Q: The target is the MPN domain-containing protein from Ereboglobus luteus.

Target sequence: MRPFCAGAEVEKFWVLCLNRKNRLLKLVELSSGTATQALAGTREIFREALREGAVGIICAHNHPSGDPMPSAQDIQTTRRIREGAKVVGIDLIDHVIVGEAANDPAGAGWYSFKMAGLL

Starting antibody Fv, with heavy (HC) and light (LC) chains each numbered sequentially: VH: QVQLVQSGAEVKKPGSSVKVSCKASGGNFRRHTISWVRQAPGQGLEWMGGILPEGGLANYAQKFQGRVTITADESTSTAYMELSSLRSEDTAVYYCARLEYLKKRGTNRHGVGLYIWGQGTTVTVSS VL: QSALTQPASVSASPGQSITISCTGTSSNIGGGDPVSWYQQHPGKAPKLLIFDVSYRASGVSHRFSGSKSGNTASLTISGLQAEDEADYYCASNGKEGRWVFGTGTKVTVL

Predicted complex (target, then binder):
Amino acid sequence: MRPFCAGAEVEKFWVLCLNRKNRLLKLVELSSGTATQALAGTREIFREALREGAVGIICAHNHPSGDPMPSAQDIQTTRRIREGAKVVGIDLIDHVIVGEAANDPAGAGWYSFKMAGLL
Amino acid sequence: QVQLVQSGAEVKKPGSSVKVSCKASGGNFRRHTISWVRQAPGQGLEWMGGILPEGGLANYAQKFQGRVTITADESTSTAYMELSSLRSEDTAVYYCARLEYLKKRGTNRHGVGLYIWGQGTTVTVSS
Amino acid sequence: QSALTQPASVSASPGQSITISCTGTSSNIGGGDPVSWYQQHPGKAPKLLIFDVSYRASGVSHRFSGSKSGNTASLTISGLQAEDEADYYCASNGKEGRWVFGTGTKVTVL
Repeated sequence: MRPFCAGAEVEKFWVLCLNRKNRLLKLVELSSGTATQALAGTREIFREALREGAVGIICAHNHPSGDPMPSAQDIQTTRRIREGAKVVGIDLIDHVIVGEAANDPAGAGWYSFKMAGLL
Repeated sequence: QVQLVQSGAEVKKPGSSVKVSCKASGGNFRRHTISWVRQAPGQGLEWMGGILPEGGLANYAQKFQGRVTITADESTSTAYMELSSLRSEDTAVYYCARLEYLKKRGTNRHGVGLYIWGQGTTVTVSS
Repeated sequence: QSALTQPASVSASPGQSITISCTGTSSNIGGGDPVSWYQQHPGKAPKLLIFDVSYRASGVSHRFSGSKSGNTASLTISGLQAEDEADYYCASNGKEGRWVFGTGTKVTVL
């Protein structure tokens, strides 16, 4: 995911659609309008995931600042996607925010909601 | 160098609540998840939940949902865990721990682990 | 969310090697979830030894190593020493990011 985010000037949101063997079926980039309205992208996420026959998804987006710390909006969006995933029977495996190591005080350059215990 | 110092031991009656504090010194308190882990006498470690102090987002283990509240106060760099409706089986040592992003030696990649721990707080629930 | 299964106890003589198993499922350890290992001496807080299956935390002896095969992660202690006598726990990020600890293993140095 990091190569796709490098040098981006605006937030972009990606969905990795996965099969039962955790193989990538499709990498979906949400339209730029829905990236500005990240909450509205939930419908698009599940439309694409169901269209591909995915049983699991990984969501990712970047912060143009390079700081991968989640915003309040990122947190709310993650919870909405989780609830939608339960209803449609698709596993939300993780949500990852991608930044740059140089702009992350922790030096990692990414934030995983699952690993943080906040998914 | 970051340290977590917890509040002192507590003795409580069944049905009451306990609130344990975890004060961080050093480091960037608001950016690091604080987890709470308990250990009953002679038993293993049990994750209760955690909080990101920036924004106050908490997540809880399903077992404790509805009884535990985890909060953080950025002005004092202190996290809190409150457990209500106490029962005798809640007798345990309660730890706070800070999640760290750790560099994988020999690479530029990172992983995570509960690297910084408080000293533990003993809570005894008895009649 | 079931705890990860570990043997209750393992013992060996000084200088020997031991291996502690941590068995999960295809949906967690077998599915690629990271595994960490913690050492706990009596009366003390746990100490992180290994994160992400095989990486040692800073300051941890090279005698500790981690690995994974299928649904089982393993911690190996080579050159067993008296100070290695402690309880050992694996942990992983369970479903929905809810951390799960293993059942724990008491290591006795004979």

A: All structures and binding effects here come from computation rather than measurement.

Q: What do HC H110I and LC K95Y do together?

A: They are predicted to impair binding. In CDR-H3, histidine packs against target G107 and A108, whereas isoleucine keeps only A108, and HC Y101 loses target W110. LC 95 only grazes target D91 either way. Neither mutation can be blamed alone, and the starting design remains the template.

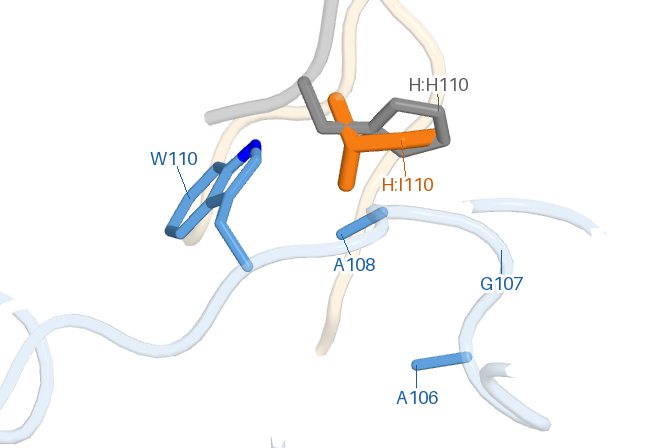
HC H110I near target G107 and A108, with the old side chain gray, the new one orange and target residues blue. Here and below, any dashes link polar atoms that lie close in one sampled model; the description keeps to bonds found in a majority of the models.

Q: What about HC Y101L?

A: It is computed to be unfavorable. This CDR-H3 tyrosine rests on target A108 and W110, while leucine touches only A106. Two light-chain contacts with target M115 also disappear, suggesting that a broad ring helps seat the antibody.

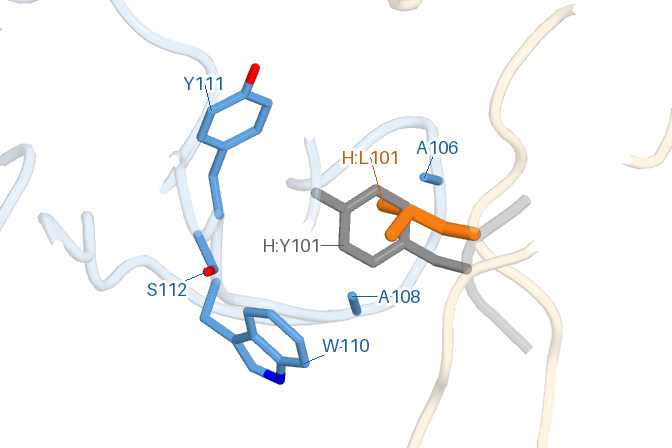
HC Y101L near target A106, A108 and W110.

Q: And HC E54Q with LC E96G?

A: The pair is a predicted gain and becomes the template. In CDR-H2, glutamine keeps the packing on target M69 and adds a hydrogen bond to the target P70 backbone. LC 96, in CDR-L3, has little contact before or after. The HC G55 and G56 backbones now bond to target R79, and HC T33 to the target A116 backbone, though LC W99 loses its bond to target M115. Both mutations remove a negative charge, and their contributions cannot be separated.

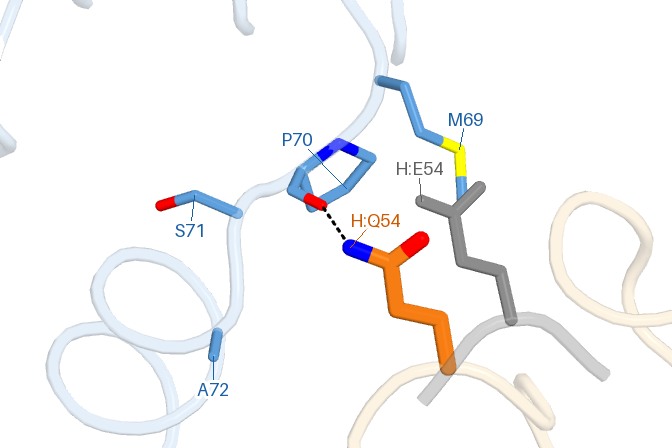
HC E54Q near target M69 and P70.

Q: How does HC I51W fare?

A: It is a large predicted loss. The CDR-H2 isoleucine only brushes target L118, and the mutant has no reliable modelled placement. Tryptophan may disturb the loop's own packing.

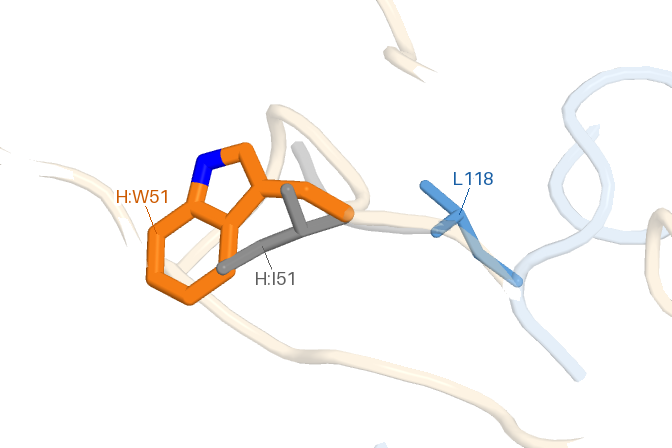
HC I51W near target L118, with the mutant laid onto the template's pose.

Q: What happens with HC L57V?

A: This mutant is far less likely to bind, by the model. The CDR-H2 leucine nestles against target I75, R79, F113 and L118, but valine reaches only the first two. The neighboring backbone bonds to target R79 vanish too. This largely hydrophobic patch seems to need leucine's reach.

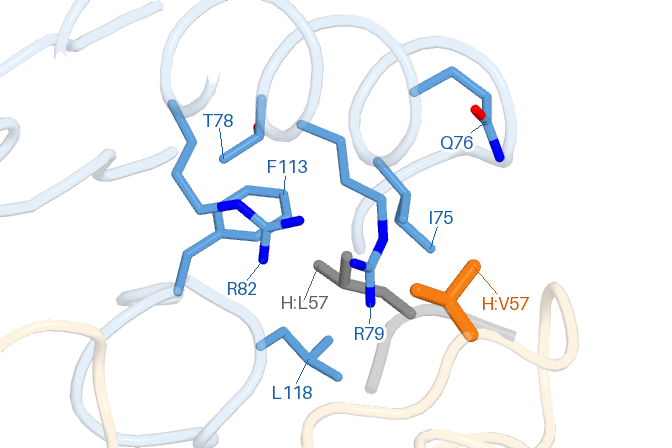
HC L57V near target I75, R79, F113 and L118.

Q: And next door, HC G56W?

A: It is predicted to impair binding. The backbone bond to target R79 survives, the ring gains no contact, and HC H110 slips off target G107. The contacts explain little, though the loop may prefer glycine's flexibility.

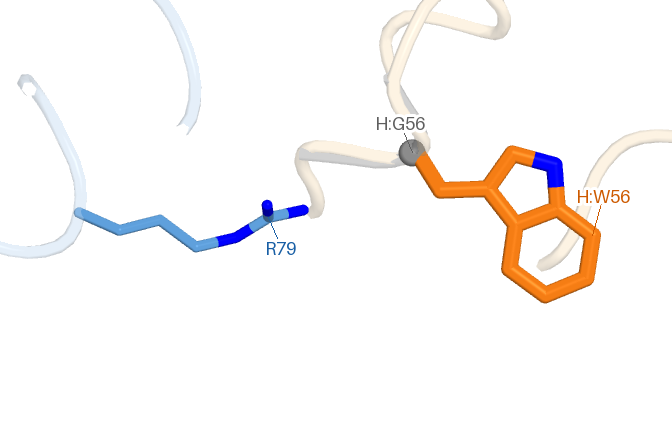
HC G56W near target R79.

Q: What about HC G55L with LC D33S?

A: Together they are computed to be strongly unfavorable. In the template, the glycine backbone bonds to target R79 and the CDR-L1 aspartate forms a salt bridge with target K114. The model cannot place the mutant with confidence. Crowding by leucine, the missing charge or both could be responsible.

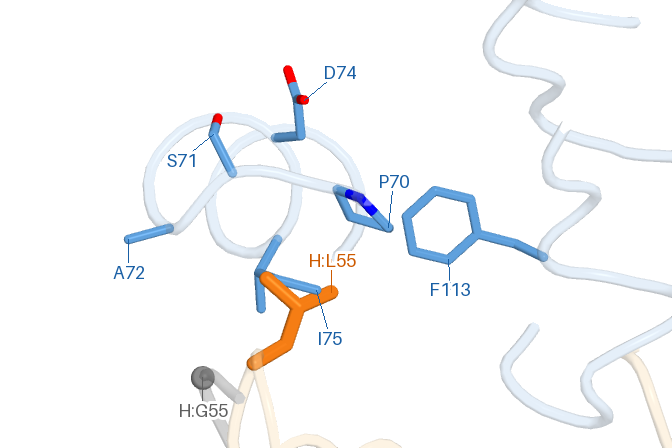
HC G55L near target P70, A72 and I75, with the mutant laid onto the template's pose.

Q: What does LC N93L do?

A: It is predicted to improve binding and joins the template. The CDR-L3 asparagine hydrogen-bonds to target K114 and packs against it and M115, while leucine keeps only M115. Two hydrogen bonds appear elsewhere: HC H110 to the target A106 backbone, and the LC G97 backbone to that of target L119. Nonpolar contact with methionine and a better-seated loop may outweigh the lost bonds.

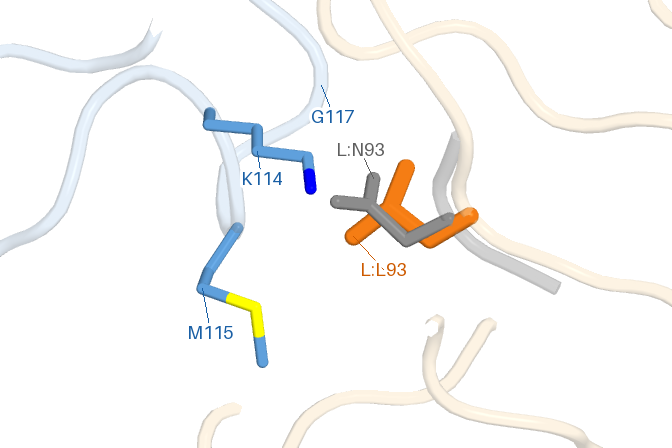
LC N93L near target K114 and M115.

Q: And LC L93V?

A: That is a predicted loss. Valine touches target K114 instead of M115, and the backbone bonds from LC G97 to target L119 and HC A58 to target R82 are lost. Hydrophobicity alone seems insufficient here.

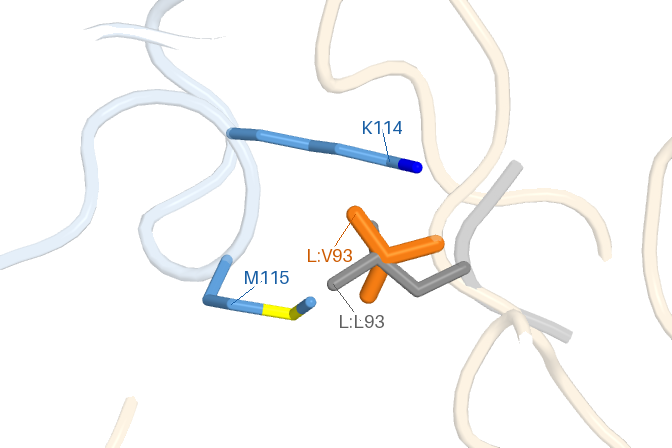
LC L93V near target K114 and M115.

Q: How about HC T33F?

A: It is predicted to impair binding severely. The CDR-H1 threonine hydrogen-bonds to the target A116 backbone, and the mutant yields no dependable pose. Phenylalanine lacks the hydroxyl and is probably too bulky.

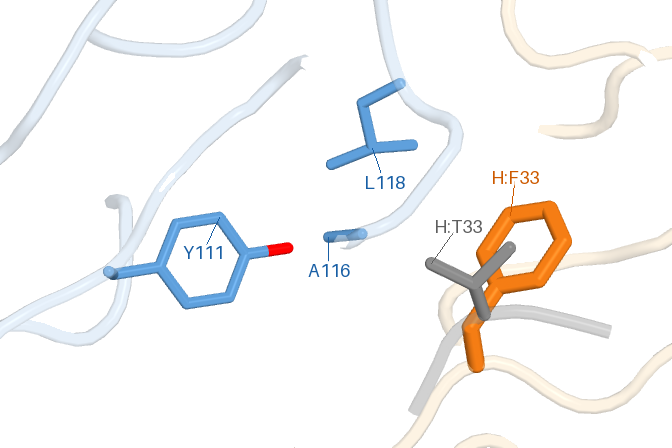
HC T33F near target Y111, A116 and L118.

Q: What comes of HC R31Y with LC K95Y?

A: By the model, this mutant is much less likely to bind. In the template, the CDR-H1 arginine pairs with target D67 and packs on M69 and P105, while the CDR-L3 lysine now pairs with target D91. Tyrosines can form neither salt bridge, and the mutant's placement is uncertain. Either change could account for the loss.

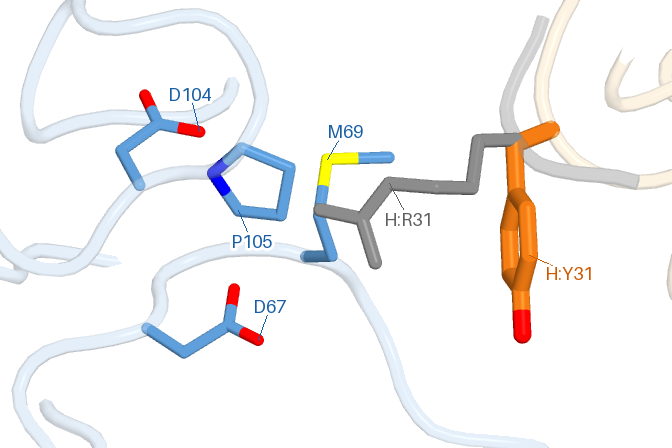
HC R31Y near target D67, M69 and P105.

Q: And LC L93M with LC G97D?

A: The combination is a large predicted loss. Methionine keeps target M115 and adds K114, but aspartate gives up glycine's backbone bond to target L119 and finds no stable contact. That residue ends the target chain, so its carboxylate might repel aspartate, although neither mutation is isolated here.

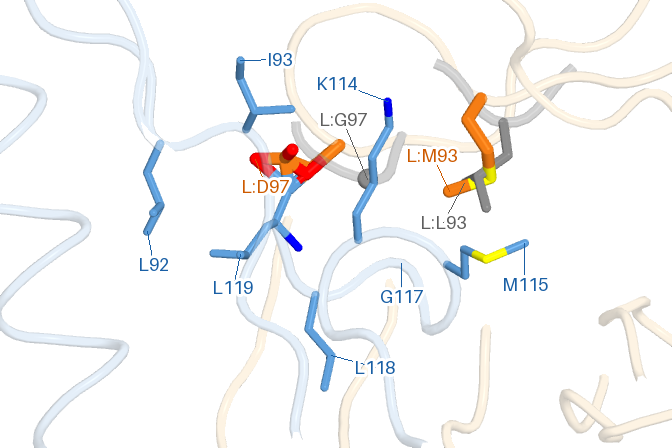
LC L93M and LC G97D near target K114, M115 and L119.

Q: What about HC Y101W?

A: It is computed to be favorable and enters the template. Tyrosine at this stage packs on target W110 and Y111 and bonds to the S112 backbone. Tryptophan gives up that bond but keeps both aromatic neighbors and adds target A106 and M115. Together with the leucine result, this suggests that broad aromatic coverage matters most.

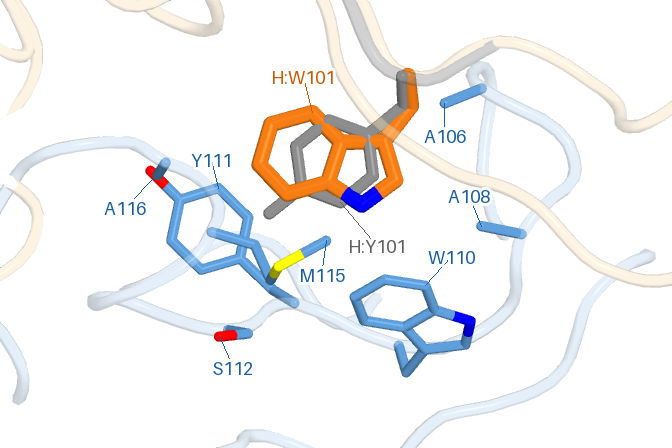
HC Y101W near target A106, W110, Y111 and M115.

Q: How does LC L93P fare?

A: It is less likely to bind, by the model. Proline keeps target M115 and adds K114. Elsewhere, HC W101 trades target M115 for A108 and LC W99 bonds to the M115 backbone, but HC G55 and A58 lose their bonds to target R79 and R82. The rigid ring may shift how the antibody sits.

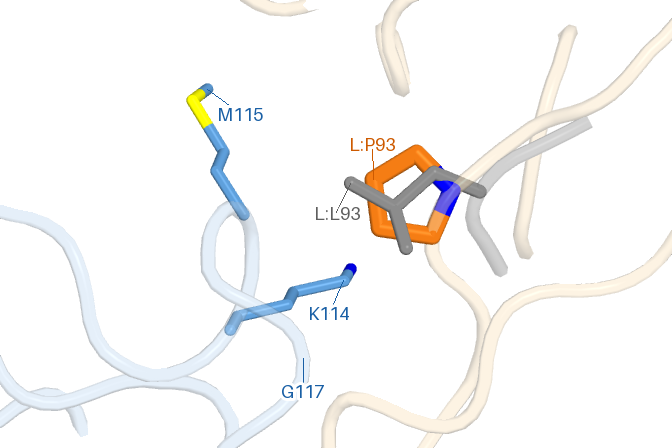
LC L93P near target K114 and M115.

Q: And LC L93V, now with HC W101 present?

A: Again it is computed to be unfavorable. Valine swaps target M115 for K114, and LC G97 loses target L119 as before. The repeat supports a preference for leucine's length and shape.

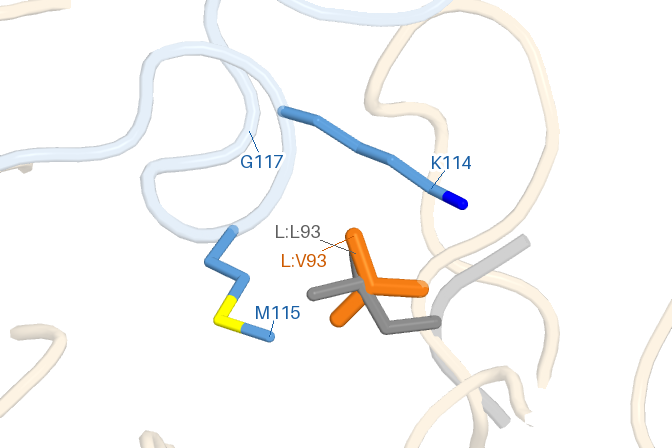
LC L93V near target K114, M115 and G117.

Q: Which design is best overall?

A: The template carrying HC E54Q, HC Y101W, LC N93L and LC E96G, which is predicted to bind far better than the start, with a confidently modelled interface.

Its sequence is: VH: QVQLVQSGAEVKKPGSSVKVSCKASGGNFRRHTISWVRQAPGQGLEWMGGILPQGGLANYAQKFQGRVTITADESTSTAYMELSSLRSEDTAVYYCARLEWLKKRGTNRHGVGLYIWGQGTTVTVSS VL: QSALTQPASVSASPGQSITISCTGTSSNIGGGDPVSWYQQHPGKAPKLLIFDVSYRASGVSHRFSGSKSGNTASLTISGLQAEDEADYYCASLGKGGRWVFGTGTKVTVL

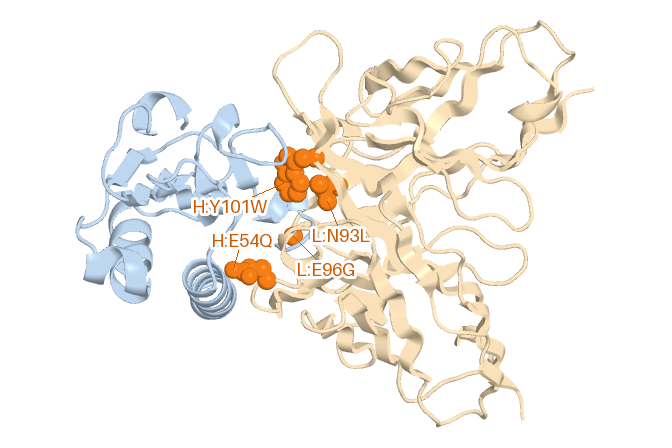
The final complex, with the target pale blue, the antibody pale orange and the changed side chains as orange spheres.

Q: What does this target want from a binder?

A: The predictions favor well-fitted hydrophobic side chains around its C-terminal stretch: a large aromatic at HC 101 against target W110, Y111 and M115, leucine at HC 57 against target I75, F113 and L118, and leucine at LC 93 against target M115.

Around these, they favor HC T33 bonding to target A116, and glycines at HC 55, HC 56 and LC 97, whose backbones engage target R79 and L119. HC Q54 and LC G96 are supported only as a pair. Salt bridges from HC R31, LC D33 and LC K95 to target D67, K114 and D91 look worth keeping, though none is changed alone.

They disfavor shrinking the hydrophobic anchors, proline at LC 93, and bulky rings at HC 33, 51 or 56.